# Nanobody mutations against a lipocalin-like protein

The target is a lipocalin-like domain-containing protein from Eubacteriales: MNHTYFLEPLTWVAEGTYYDDSGNTYPLCGEVKIERNAAIWTLQGYLEVQFDKPVRFTNNYTITQESPCTLRWESYNPALGTLRGTFELFGDAIMSHYTSTDGVYSGAETLLQKSAETYENTGVSFQNGRRLSAWTATLRAKRS

The starting nanobody, numbered sequentially like the target: EVQLVESGGGLVQAGGSLRLSCVASGISIDELFMAWYRQPPGNERDWVATIYKDLTFYADSVKGRFTVSRDNAKNTLYLQMNSLEPEDTATYYCWDLFDEIWGQGTLVTVSS

Here is the predicted structure of the unmutated complex.
């Protein structure tokens, strides 16, 4: 198992579909890059949902390795506050779960490796236990 | 070289129809995330429609009037525009997300 998402210095382009709390669908795009610097890794990127006016959510994670199969991450988002989660690495899957520090927001996602340059991503988020959003996307690597 | 070339614009009276074409070269558009945008005179580009695999999405202002589609054999993206109104007057651009490429645009003028 060799998860290029974390191990290769690639930029990942997300192309997919966003589902709101009522099941309406919208185009989803985005970009993600992970950089490994000794003990601390960073994830930088964005996701953008195309409503009539697009809404962009920036992502900035600090990631530390807890064990060979578990990474911990933390992010700050002005709308959601501080989010803390993990990445669990098993086979071709990366699984993640997070919560906000006030307990209001949570979510989970899976990235399933299809090739060295392709992942399928599915995720869901919740507010106070109720589904806020879901998405499906293909991540494709481009070399810079 | 990857290029997108729009065509099919022109002058049309309100209530009329036009079909725009975007011919791609240097890439296959099969299953790509592609979109149409428009830029009204003196304004910013606005999103019109997106196609991704077999899914299509539309801005509220064009739902029911515009249809995005593609023909993989001709490597061409289409925008069928019906029931045109003067506020649809704009330069229309096609866009390829993954390659980050815009076409040069085609002007649509809808007269009252």
């Amino acid at each position: 198992m060799n998860h290029t998402y974390f191990l290769e210095p690639l930029t990942w382009v997300a192309e997919g579909t966003y589902y709101d709390d009522s099941g309406n669908t919208y185009p989803l795009c985005g970009e993600v890059k992970i950089e490994r610097n000794a003990a601390i890794w960073t994830l930088q990127g964005y996701l953008e949902v195309q409503f009539d006016k697009p809404v962009r959510f920036t992502n900035n994670y600090t990631i530390t390795q807890e064990s060979p199969c578990t990474l911990r991450w933390e992010s700050y988002n002005p709308a959601l506050g501080t989010l803390r989660g993990t990445f669990e690495l098993f086979g071709d899957a990366i699984m993640s779960h997070y919560t906000s520090t006030d307990g209001v927001y949570s979510g989970a996602e899976t990235l399933l490796q299809k090739s060295a340059e392709t992942y399928e991503n599915t995720g869901v988020s919740f507010q106070n236990g109720r589904r806020l959003s879901a998405w499906t996307a293909t991540l494709r690597a481009k070399r810079s | 070289e990857v290029q997108l070339v729009e065509s099919g614009g022109g002058l049309v009276q309100a209530g009329g129809s036009l079909r725009l074409s975007c011919v791609a070269s240097g890439i296959s558009i099969d299953e790509l995330f592609m979109a149409w945008y428009r830029q009204p005179p003196g304004n910013e580009r606005d999103w019109v429609a997106t196609i991704y695999k077999d899914l299509t999405f539309y801005a509220d202002s064009v739902k029911g009037r515009f249809t995005v589609s593609r023909d993989n054999a001709k490597n061409t993206l289409y925008l069928q525009m019906n029931s045109l109104e003067p506020e649809d007057t704009a330069t229309y651009y096609c866009w390829d997300l993954f390659d980050e490429i815009w076409g040069q645009g085609t002007l649509v003028t809808v007269s009252s």

All structures and outcomes here are computed predictions, and none is measured.

## Phenylalanine 33 to histidine, phenylalanine 57 to tyrosine

In the starting design, the current lead, Phe33 of CDR1 rests against the target's Glu15, Pro27 and Leu28, while Phe57 of CDR2 covers target Thr17 and Thr25 through Pro27. Predicted binding is far weaker with these mutations, and no reliable pose emerges. Both add polarity to a ring, which may disturb close nonpolar contact.

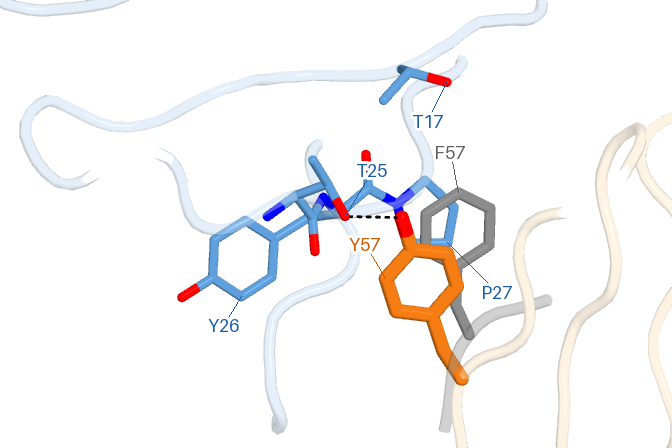
Phenylalanine 57 to tyrosine beside Thr17, Thr25, Tyr26 and Pro27, with the old side chain gray, the new one orange and target residues blue. The close-ups each come from a single predicted structure, whose polar contacts are dashed; the text follows the consensus of the predictions, so the two can differ.

## Tyrosine 52 to leucine, leucine 97 to valine

The binder's Tyr52 lies against target Glu15 and Gly16, hydrogen-bonding to the Glu15 backbone and Thr138. Leu97 of CDR3 meets target Glu15 and Cys29. The result is a large predicted loss, with placement uncertain. Leucine lacks tyrosine's hydroxyl and valine has less reach than leucine, so either could be responsible.

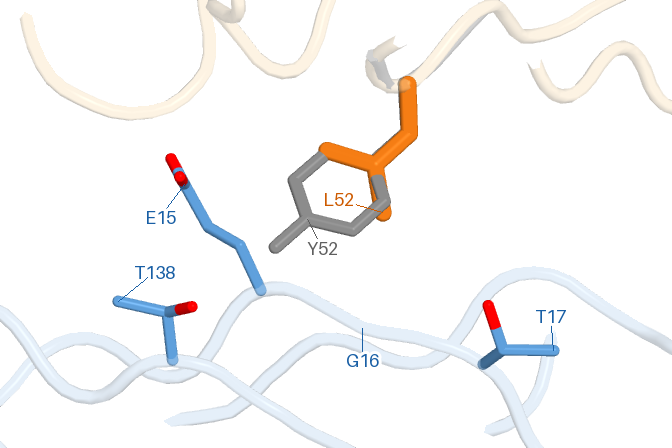
Tyrosine 52 to leucine, laid onto the earlier pose near target Glu15, Gly16 and Thr138.

## Methionine 34 to valine, threonine 56 to isoleucine

Neither Met34 in CDR1 nor Thr56 in CDR2 keeps steady contact with the target. This candidate underperforms badly in silico and has no dependable pose. Contacts do not explain why, though altered packing within the nanobody is possible.

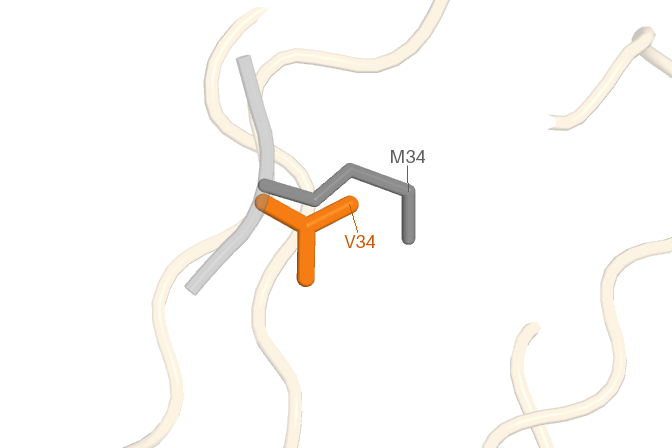
Methionine 34 to valine, laid onto the earlier pose, with no target residue close enough to draw.

## Leucine 97 to tyrosine, phenylalanine 98 to isoleucine

These CDR3 neighbors divide a patch of the target: Leu97 touches Glu15 and Cys29, and Phe98 touches Val13, Arg140 and Lys142. Predicted affinity is much lower, and the binder's position is unresolved. Isoleucine may be a poor substitute for a flat ring against long basic side chains, but the mutations' effects cannot be separated here.

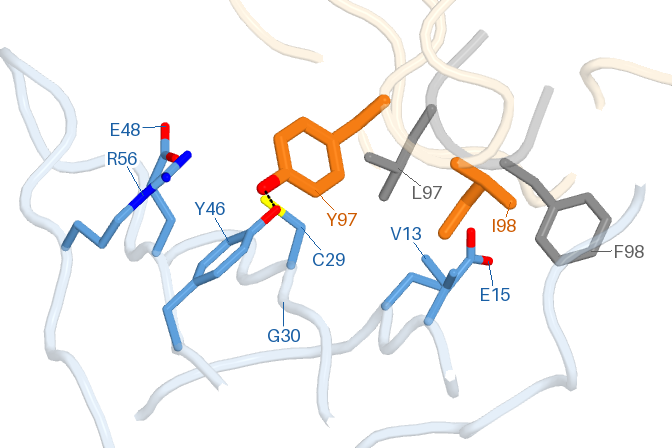
Leucine 97 to tyrosine and phenylalanine 98 to isoleucine near target Val13, Glu15, Cys29 and Tyr46.

## Phenylalanine 33 to glycine, phenylalanine 57 to leucine

The binder's Phe33 and Phe57 both lean on target Pro27 and nearby strand residues. Without these rings, the modelled interaction gets far weaker and no convincing complex forms. Glycine probably leaves a hollow and loosens CDR1, while leucine's share is unknown.

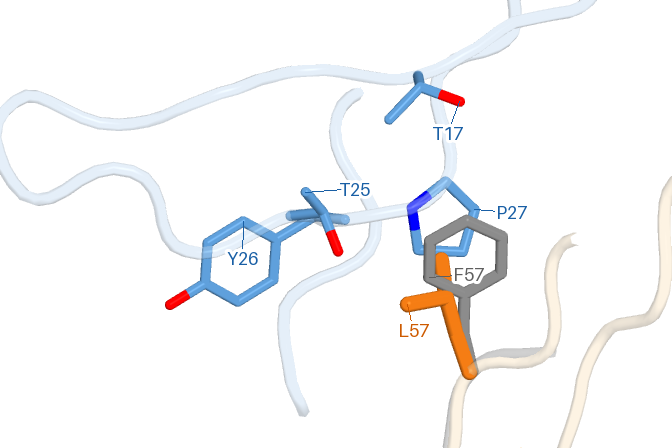
Phenylalanine 57 to leucine, laid onto the earlier pose near target Thr17, Tyr26 and Pro27.

## Alanine 59 to asparagine, phenylalanine 98 to lysine

Ala59 of CDR2 only grazes target Asp52, whereas Phe98 of CDR3 sits against target Val13, Arg140 and Lys142. A steep predicted loss follows, without a trustworthy pose. Lysine would bring positive charge to an already basic patch, a plausible cause, although the asparagine may contribute.

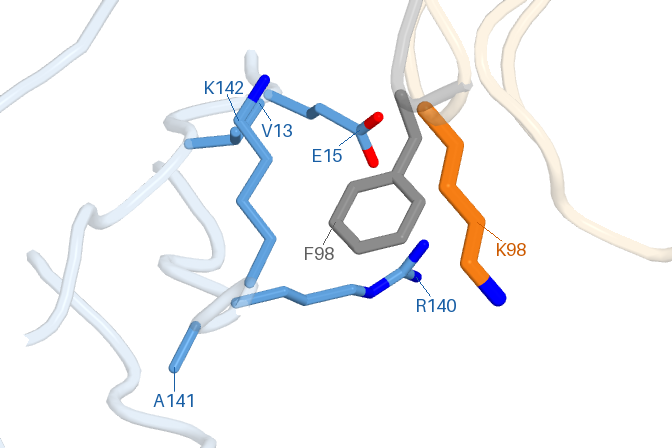
Phenylalanine 98 to lysine, laid onto the earlier pose near target Val13, Arg140 and Lys142.

## Lysine 53 to glutamate, leucine 55 to tyrosine

In CDR2, Lys53 brushes target Thr138 and Leu55 brushes target Thr17. Predicted binding is much weaker, and the candidate finds no settled placement. Such light contacts offer little explanation, though reversed charge or added bulk might disturb the loop.

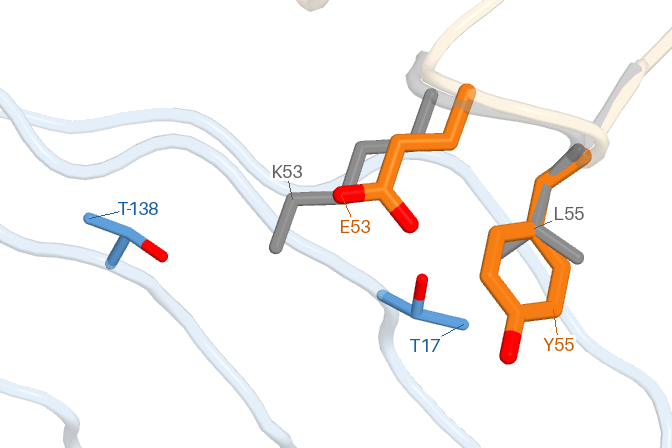
Lysine 53 to glutamate and leucine 55 to tyrosine, laid onto the earlier pose near target Thr138 and Thr17.

## Leucine 32 to lysine, phenylalanine 57 to asparagine

Leu32 of CDR1 has only glancing contact with target Arg140, while Phe57 of CDR2 spans target Thr17 and Thr25 through Pro27. The pair brings a predicted gain, and this candidate becomes the current lead.

Asn57 still touches target Pro27 and now hydrogen-bonds to target Asp52 and the backbone of Gln50 and Phe51. Lys32 just reaches target Glu15. Elsewhere, the binder's Phe33 adds contact with target Cys29 and Gln50, and framework Trp47 trades target Pro27 for a hydrogen bond to Gln50. Framework Asp60 loses its backbone hydrogen bond to target Asp52. Asparagine's small amide probably suits the exposed target backbone, though Lys32 may share the credit.

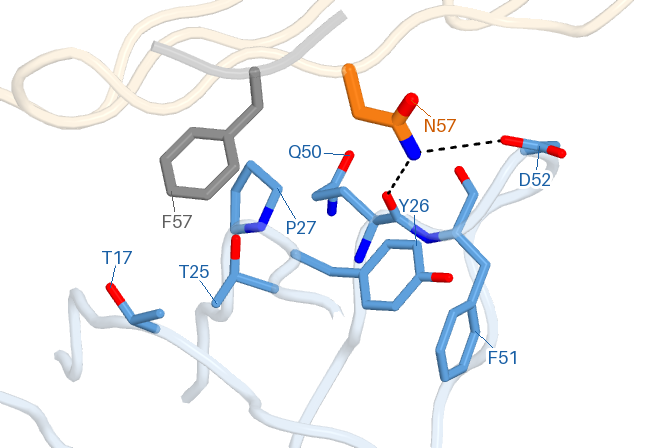
Phenylalanine 57 to asparagine near target Pro27, Gln50, Phe51 and Asp52.

## Phenylalanine 33 to tryptophan, tyrosine 52 to isoleucine

In the current lead, Phe33 nestles among target Glu15, Pro27, Leu28, Cys29 and Gln50. The binder's Tyr52 contacts target Glu15 and Gly16 and bonds to the Glu15 backbone. Predicted affinity falls sharply, leaving no credible pose. Tryptophan may be too large for its niche, and isoleucine cannot supply the side-chain hydrogen bond.

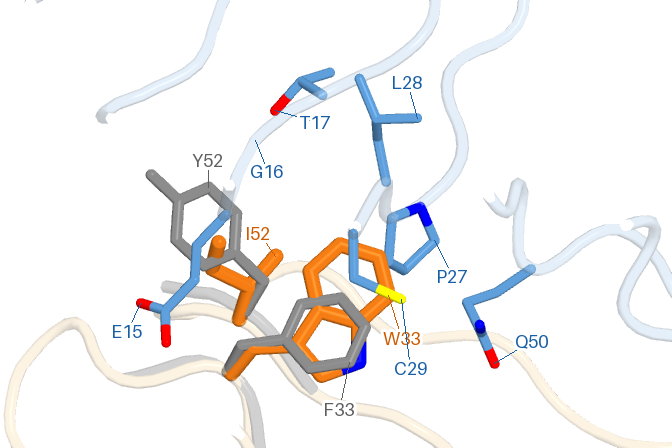
Phenylalanine 33 to tryptophan and tyrosine 52 to isoleucine, laid onto the earlier pose near target Glu15, Gly16 and Pro27.

## Tyrosine 52 to serine, leucine 97 to valine

The binder's Tyr52 holds the target's Glu15 backbone, and Leu97 now contacts target Val13 as well as Glu15 and Cys29. The modelled interaction gets much weaker, and its geometry is uncertain. Serine retains a hydroxyl but probably cannot reach the same partner, and valine also shortens a contacting side chain.

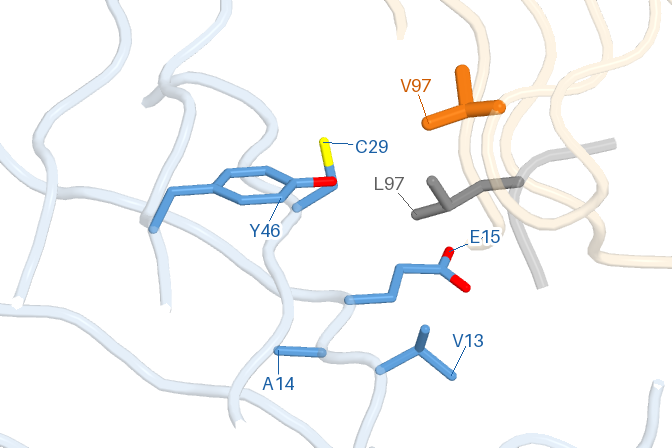
Leucine 97 to valine near target Val13, Glu15 and Cys29.

## Phenylalanine 33 to valine, leucine 55 to glutamate

Phe33 fills its niche beside target Pro27, and in this lead Leu55 covers target Thr17 and Thr25 through Pro27, the patch once held by the binder's Phe57. The candidate heavily underperforms in silico, with no reliable placement. Valine may underfill the niche, while glutamate would put a charge against an uncharged surface.

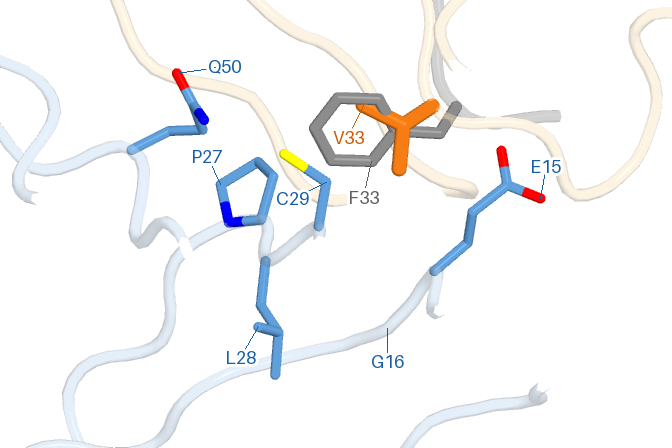
Phenylalanine 33 to valine near target Glu15, Pro27, Leu28 and Gln50.

## Phenylalanine 33 to alanine, tyrosine 52 to phenylalanine

The binder's Phe33 and Tyr52 both contact target Glu15, with the tyrosine also bonding to its backbone. Predicted binding is far weaker, and the pose is undetermined. One mutation removes a ring and the other only a hydroxyl, so the result cannot show how much the hydroxyl matters alone.

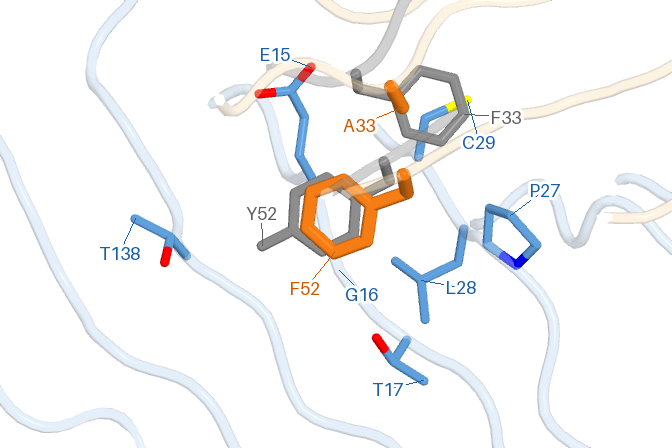
Phenylalanine 33 to alanine and tyrosine 52 to phenylalanine near target Glu15, Gly16, Pro27 and Thr138.

## Threonine 50 to serine, leucine 97 to tyrosine

Thr50 of CDR2 touches target Pro27 and hydrogen-bonds to target Gln50. Leu97 lies against target Val13, Glu15 and Cys29. Predicted affinity is higher, and both mutations join Lys32 and Asn57 in the current lead.

Ser50 gives up target Pro27 but keeps the Gln50 bond. Tyr97 contacts target Val13, Cys29 and Gly30, hydrogen-bonding to the Gly30 backbone and Tyr46. The binder's Trp47 gains contact with target Lys53, while Asn57 loses its bond to target Asp52 and Phe98 loses contact with target Ala141.

Tyrosine probably helps by carrying a hydroxyl to partners that leucine cannot bond with, though serine's contribution is not isolated. The earlier predicted loss with Tyr97 may therefore reflect the accompanying Ile98 or the different lead.

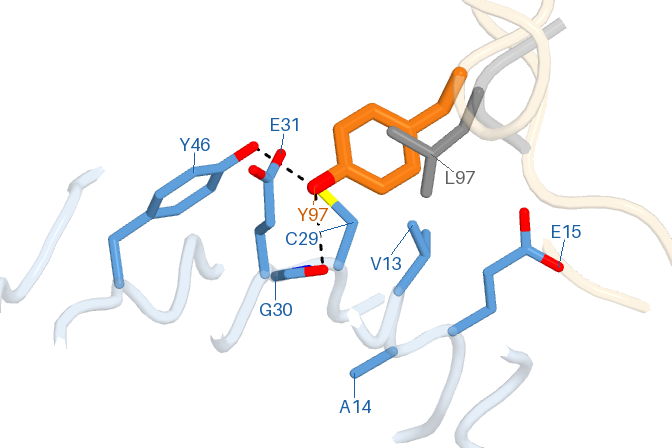
Leucine 97 to tyrosine near target Val13, Cys29, Gly30 and Tyr46.

## Asparagine 57 to phenylalanine, tyrosine 97 to leucine

The binder's Asn57 bonds to the backbone of target Gln50 and Phe51, and Tyr97 bonds to target Gly30 and Tyr46. Restoring the starting residues causes a large predicted loss and leaves no dependable pose. Neither replacement can form those side-chain hydrogen bonds, suggesting that this lead relies on at least one of these anchors.

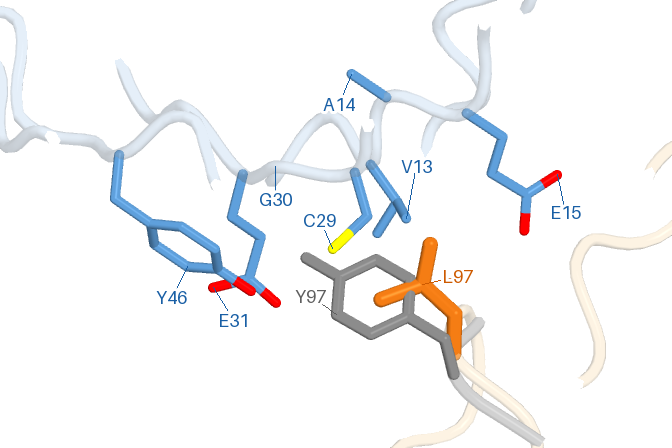
Tyrosine 97 to leucine near target Val13, Cys29, Gly30 and Tyr46.

## Threonine 56 to isoleucine, tyrosine 58 to arginine

In CDR2, Thr56 skims target Pro27, and Tyr58 skims target Phi51-side loop residues Phe51 and Asp52. Predicted binding is essentially unchanged, so the current lead stays. Both new residues keep the same faint contacts, probably too peripheral to matter. Tolerance of Ile56 here points to Val34 as the likelier cause of their earlier joint loss, although the lead has since changed.

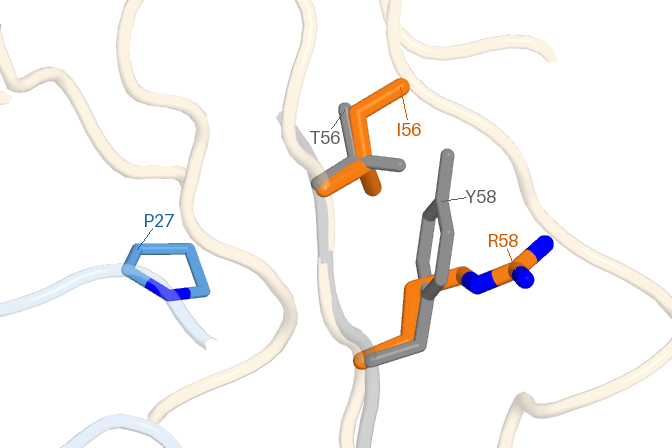
Threonine 56 to isoleucine and tyrosine 58 to arginine, with target Pro27 drawn.

## What the predictions favor against this target

The best design carries leucine 32 to lysine, threonine 50 to serine, phenylalanine 57 to asparagine and leucine 97 to tyrosine. It far outperforms the start in silico, with a confidently modelled interface.

Its sequence is: EVQLVESGGGLVQAGGSLRLSCVASGISIDEKFMAWYRQPPGNERDWVASIYKDLTNYADSVKGRFTVSRDNAKNTLYLQMNSLEPEDTATYYCWDYFDEIWGQGTLVTVSS

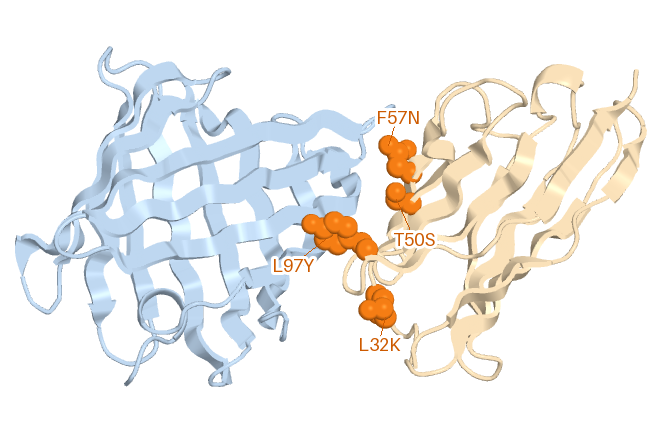
The whole final complex, with the target pale blue, the binder pale orange and side chains that differ from the start as orange spheres.

The predictions favor close contact across the target's strands, secured by hydrogen bonds to its backbone. On the binder, that means phenylalanine at 33 beside target Pro27, tyrosine at 52 for the target's Glu15 backbone, leucine at 55 over target Thr17 and Tyr26, and phenylalanine at 98 against target Val13 and Arg140. Position 57 appears to suit a small amide facing the backbone of target Gln50 and Phe51, and position 97 a tyrosine reaching target Gly30 and Tyr46.

The binder's Trp47 and Ser50 bond to target Gln50, while its Lys63 and Glu100 form salt bridges with target Asp52 and Lys142, respectively. Binder positions 56 and 58 look tolerant.

The predictions argue against replacing the binder's rings at 33, 52 and 98, placing charge at 55 or 98, or assuming that a noncontacting residue such as Met34 is free to change. Because every mutation came with a partner, these preferences for individual positions remain inferences.